# Fitting an antibody to a bacterial AMP-binding enzyme

The binder, an antibody Fv, covers a largely helical surface where alanine, leucine and proline lie among charged side chains. The target is a bacterial AMP-binding enzyme, possibly a single domain of it. All structures and outcomes here reflect a prediction model's assessment, with nothing measured at the bench.

Target sequence: MKIRGFRIELGEIEACLLAAPGVREAAVVARHGQLVGYVVADDEALLAPLRERLQAQLPDYMVPARLMRLERMPLTPNRKLDRKALPEPQLQVRVREHV

Starting design, the first lead: VH: EVQLQESGPSLVKPSQTLSLTCSVTGDSITSGLWSWIRKFPGNKLEYMGYISSRGYTRYHPSLKSRISITRDTSKNQYYLQLNSVTTEDTATYYCARNGDGYWGQGTSVTVSS VL: DIVLTQSPATLSVTPGDSVSLSCRASQSVGLFLHWYQQKSHESPRLLIKYASILNSGIPSRFSGSGSGTDFTLSINSVETEDFGMYFCQQDLSKAWTFGGGTKLEIK

Residues are numbered sequentially along each chain, not by an antibody scheme.

## Mutant 1

Problem: What does light-chain p.Asp91Thr, in CDR-L3, do to the starting design?

Solution: It is predicted to diminish binding. Asp91 forms a salt bridge with target Arg53 and packs against it, while its backbone hydrogen-bonds to target Arg53 and Gln57. Neutral threonine keeps only the backbone bond to Arg53, and apparently nothing here compensates.

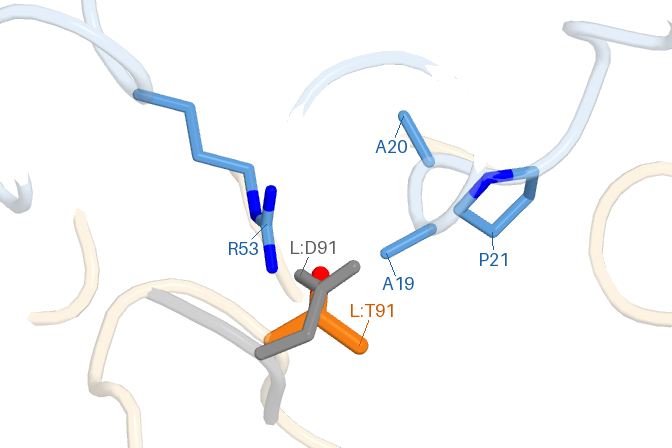
Light-chain p.Asp91Thr, old side chain gray and new orange, with target Pro21 and Arg53 in blue. The close-ups each come from a single predicted structure, whose polar contacts are dashed; some don't hold up in repeat predictions, and the text doesn't count them.

## Mutant 2

Problem: How does heavy-chain p.Ser53Met, in CDR-H2, fare?

Solution: The calculation disfavors it. Methionine packs against target Leu18, which serine only grazes. However, heavy-chain Ser52 and Arg54 stop packing on target Ala15 and Glu14, respectively, suggesting that the longer side chain displaces its neighbors.

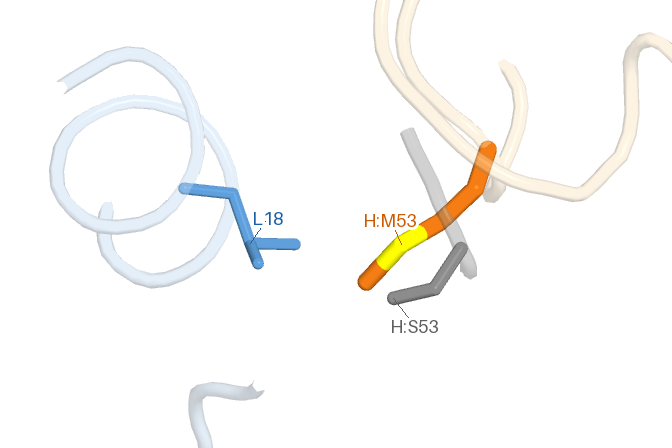
Heavy-chain p.Ser53Met beside target Leu18.

## Mutant 3

Problem: What follows from heavy-chain p.Gly32Tyr, in CDR-H1?

Solution: Predicted binding is essentially unchanged. Glycine skims target Leu18 and Arg24, whereas tyrosine packs on Arg24 and shares a backbone hydrogen bond with it. The extra contact brings no clear benefit, and the starting design stays.

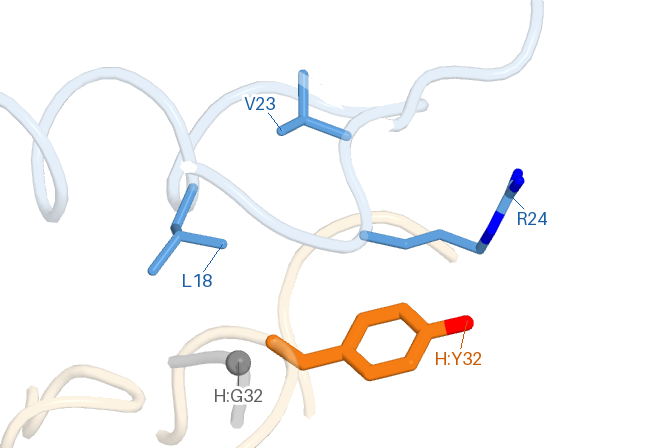
Heavy-chain p.Gly32Tyr with target Leu18, Val23 and Arg24.

## Mutant 4

Problem: What happens with light-chain p.Phe32Asn/p.Asp91Thr, in CDR-L1 and CDR-L3?

Solution: The pair is predicted to boost binding and becomes the current lead. Phe32 rests against target Pro49, Glu52 and Arg53. Asparagine keeps the Pro49 packing and hydrogen-bonds to its backbone and to Glu52. Thr91 lacks the salt bridge but holds both backbone bonds, and light-chain Trp96 now packs on target Arg53. Comparison with mutant 1 credits Asn32, at least alongside Thr91; an amide probably suits this polar patch better than a phenyl ring.

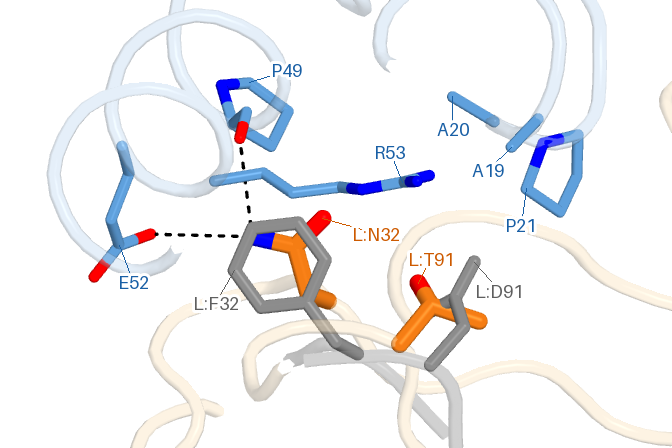
Light-chain p.Phe32Asn/p.Asp91Thr with target Pro49, Glu52 and Arg53.

## Mutant 5

Problem: How does light-chain p.Tyr50Leu/p.Lys94Thr, in CDR-L2 and CDR-L3, compare with the current lead?

Solution: Predicted binding diminishes sharply. Tyr50 packs on target Pro21, Leu46 and Pro49 and hydrogen-bonds to the Pro21 backbone. Leucine, with no hydroxyl, loses Pro21 entirely. Thr94 scarcely reaches target Gln57, where lysine packs, and light-chain Asn32 lets go of target Pro49. Either edit could be responsible.

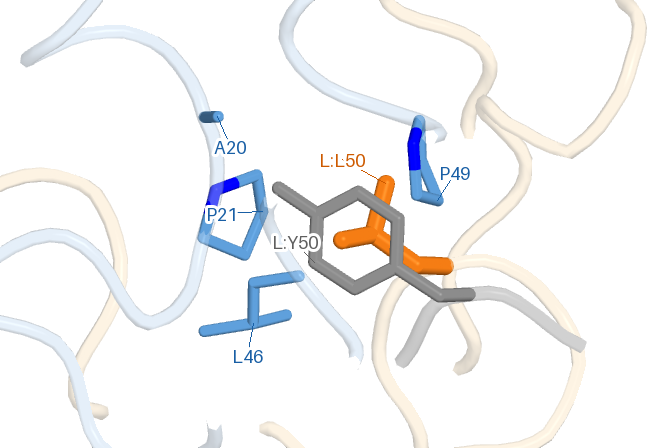
Light-chain p.Tyr50Leu with target Pro21, Leu46 and Pro49.

## Mutant 6

Problem: What is the effect of light-chain p.Asn55Arg/p.Leu92Phe, in CDR-L2 and CDR-L3?

Solution: The calculation strongly disfavors it. Neither residue at 55 contacts the target steadily. Phe92, like leucine, packs on target Glu52 and Ala56 and bonds through its backbone to Gln57. Light-chain Trp96 leaves target Arg53 as light-chain Asn32 meets it, but such shifts hardly explain so large a drop.

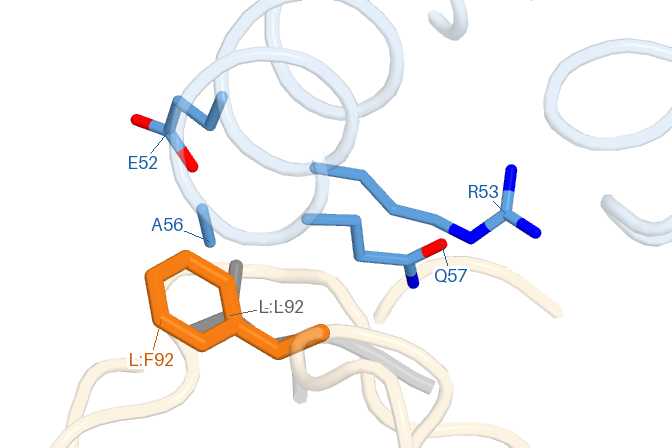
Light-chain p.Leu92Phe with target Glu52, Ala56 and Gln57.

## Mutant 7

Problem: What comes of heavy-chain p.Ser52Tyr with light-chain p.Gly30Glu, in CDR-H2 and CDR-L1?

Solution: The calculation shows no real preference, so the current lead stays. Serine packs only on target Ala15; tyrosine adds Gly11, Glu14 and Leu18, hydrogen-bonding to Glu14. Glu30 presses a negative charge against target Glu52, which glycine merely brushes. Gain and repulsion may cancel.

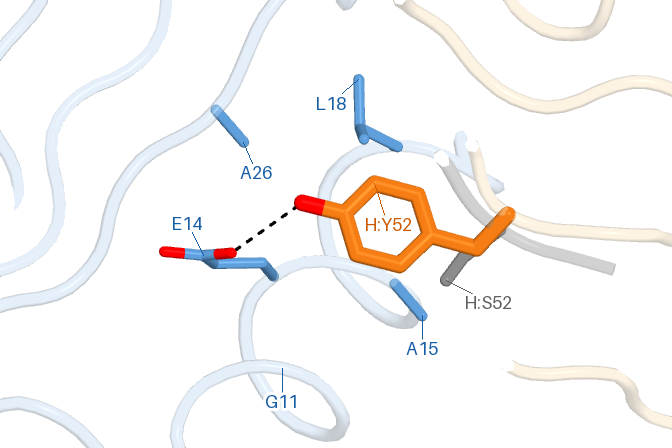
Heavy-chain p.Ser52Tyr with target Gly11, Glu14, Ala15 and Leu18.

## Mutant 8

Problem: Where does light-chain p.Ile53Phe/p.Leu92Lys, in CDR-L2 and CDR-L3, stand?

Solution: It is predicted to diminish binding greatly. Phe53 turns a glancing contact with target Ala45 into packing. Lys92 keeps target Ala56 and Gln57 but loses Glu52, despite their opposite charges. Light-chain Asn32 and Trp96 also lose packing. With mutant 6, this hints that Leu92 matters, though neither isolates it.

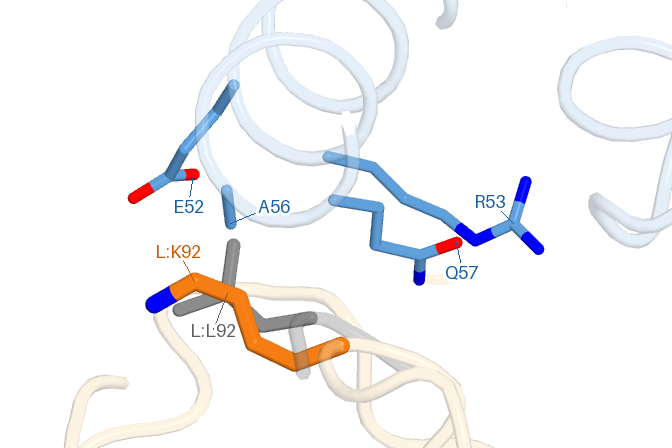
Light-chain p.Leu92Lys with target Glu52, Ala56 and Gln57.

## Mutant 9

Problem: What does light-chain p.Thr91Leu/p.Trp96Glu, within CDR-L3, do?

Solution: Predicted binding holds about level, and neither edit is kept. Leu91 retains threonine's backbone bonds and adds packing on target Pro21. Glu96 trades tryptophan's packing on target Ala19 and Arg53 for a salt bridge to Arg53, which now lies near the like charge of heavy-chain Arg58. These changes plausibly balance.

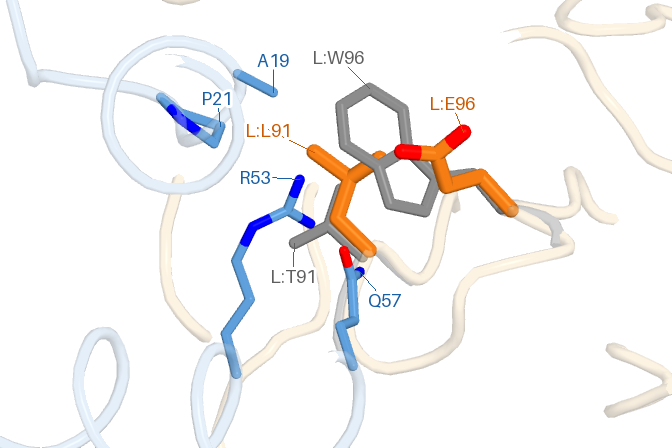
Light-chain p.Thr91Leu/p.Trp96Glu with target Ala19, Pro21 and Arg53.

## Mutant 10

Problem: How does heavy-chain p.Tyr56Ile, in CDR-H2, fare?

Solution: The calculation is indifferent, leaving the current lead in place. Isoleucine preserves tyrosine's packing on target Gly11 but cannot hydrogen-bond to Glu9. That bond therefore seems dispensable.

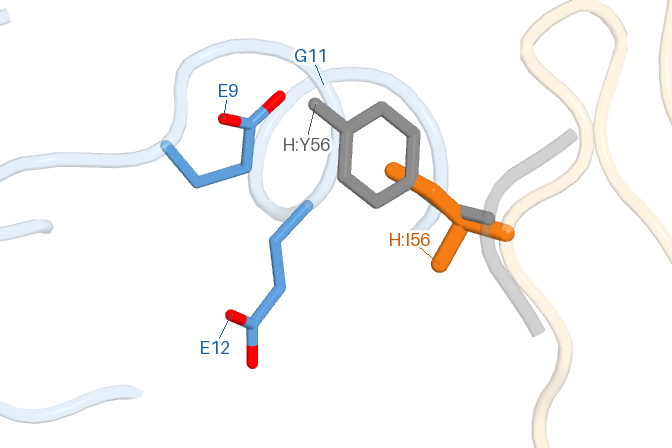
Heavy-chain p.Tyr56Ile with target Glu9, Gly11 and Glu12.

## Mutant 11

Problem: What follows from light-chain p.Ile53Tyr, in CDR-L2?

Solution: Predicted binding barely moves, and the edit is dropped. Isoleucine grazes target Asp43 and Ala45; tyrosine packs on Asp42, Asp43 and Leu46 and hydrogen-bonds to Asp43. Shedding water from these acidic groups may offset the gain.

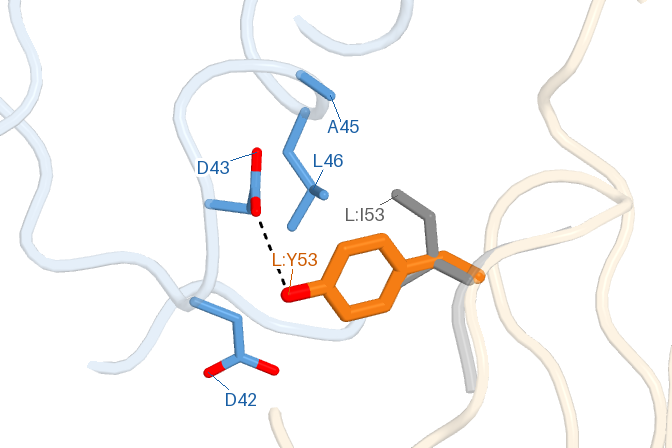
Light-chain p.Ile53Tyr with target Asp42, Asp43 and Leu46.

## Mutant 12

Problem: What happens with heavy-chain p.Ser52Gln plus light-chain p.Gly30Thr?

Solution: This combination is disfavored by the calculation. Thr30 gains packing on target Glu52, but Gln52 gives up serine's packing on target Ala15, only skimming that helix. Heavy-chain Arg58 loses its hydrogen bond to target Gln57, and light-chain Asn32 its packing on target Pro49. Bulk at heavy-chain 52 is an unlikely sole cause, since mutant 7 accommodates tyrosine.

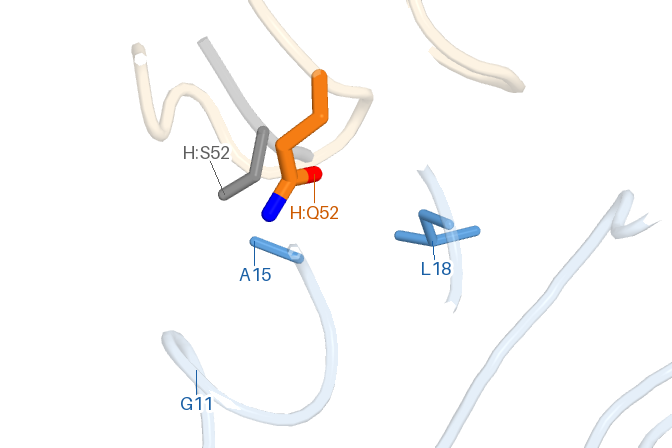
Heavy-chain p.Ser52Gln with target Gly11, Ala15 and Leu18.

## Mutant 13

Problem: What is the effect of heavy-chain p.Gly99Ser, in CDR-H3?

Solution: The calculation favors it, making it the current lead. Serine preserves glycine's backbone hydrogen bond with target Gly22 and adds packing on Arg24. It may also steady the loop, being less flexible than glycine.

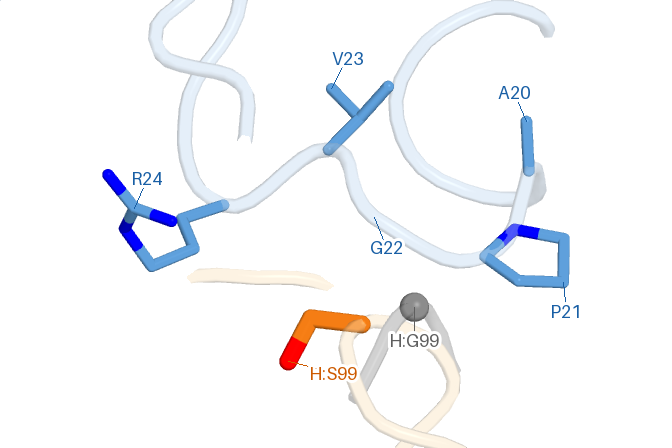
Heavy-chain p.Gly99Ser with target Gly22 and Arg24.

## Mutant 14

Problem: How does heavy-chain p.Leu33Ala/p.Ser52Ala, in CDR-H1 and CDR-H2, compare?

Solution: It is predicted to boost binding and takes over as the current lead. Ala33 keeps leucine's packing on target Leu18 and Ala19 but relinquishes Ala15. Ala52 packs on Ala15, which serine only brushes in the preceding lead. Two methyl groups may fit this nonpolar helix face more snugly, though their contributions cannot be separated.

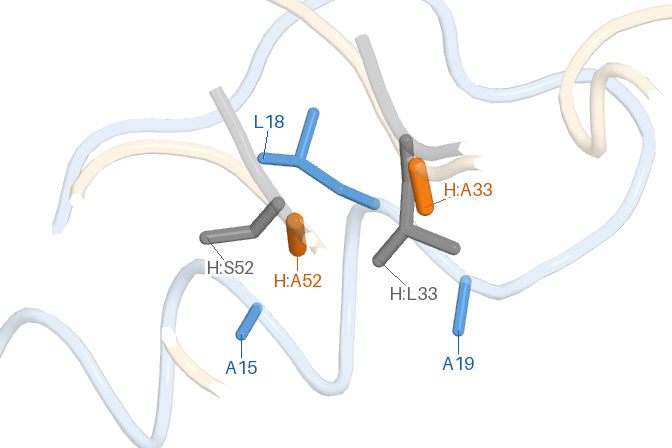
Heavy-chain p.Leu33Ala/p.Ser52Ala with target Ala15, Leu18 and Ala19.

## Mutant 15

Problem: What comes of heavy-chain p.Ala33Glu with light-chain p.Ile53Leu?

Solution: Predicted binding diminishes. Glu33 retains alanine's packing on target Leu18 and Ala19 and hydrogen-bonds to the Ala19 backbone, but puts a carboxylate against a nonpolar patch, a likely cost. Leu53 shifts its packing from target Asp43 to Ala45 and could also contribute.

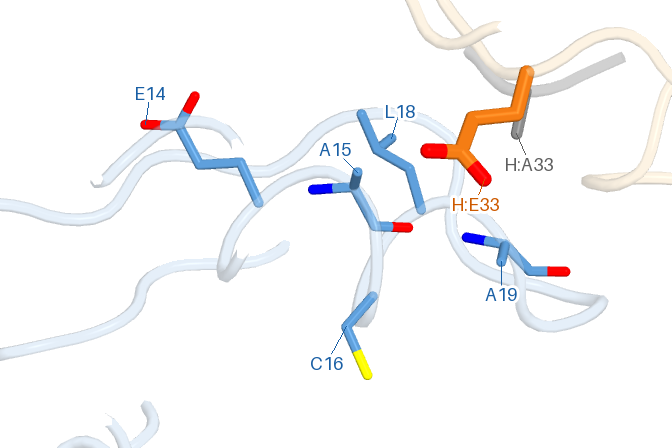
Heavy-chain p.Ala33Glu with target Ala15, Leu18 and Ala19.

## The resulting design

Mutant 14 is the overall best, strongly favored over the start and with a confidently predicted interface. It carries heavy-chain p.Leu33Ala/p.Ser52Ala/p.Gly99Ser and light-chain p.Phe32Asn/p.Asp91Thr.

Final sequences: VH: EVQLQESGPSLVKPSQTLSLTCSVTGDSITSGAWSWIRKFPGNKLEYMGYIASRGYTRYHPSLKSRISITRDTSKNQYYLQLNSVTTEDTATYYCARNSDGYWGQGTSVTVSS VL: DIVLTQSPATLSVTPGDSVSLSCRASQSVGLNLHWYQQKSHESPRLLIKYASILNSGIPSRFSGSGSGTDFTLSINSVETEDFGMYFCQQTLSKAWTFGGGTKLEIK

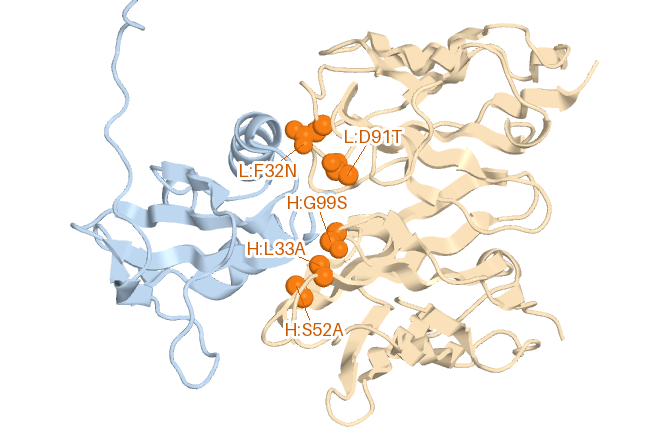
The final complex, target pale blue and binder pale orange, with side chains differing from the start as orange spheres.

## What this target wants

The predictions favor small nonpolar residues at heavy-chain 33 and 52, facing target Ala15, Leu18 and Ala19, and serine at heavy-chain 99, beside target Gly22 and Arg24. They favor asparagine at light-chain 32, paired with Thr91, against target Pro49. Light-chain Tyr50 on target Pro21, and light-chain Leu92 and Lys94 around target Gln57, look worth preserving, although each is only replaced alongside another edit.

The calculations argue against methionine at heavy-chain 53, light-chain Thr91 without Asn32 and, less certainly, a negative charge at heavy-chain 33. Tyrosine at heavy-chain 32 or light-chain 53 adds contact without predicted benefit.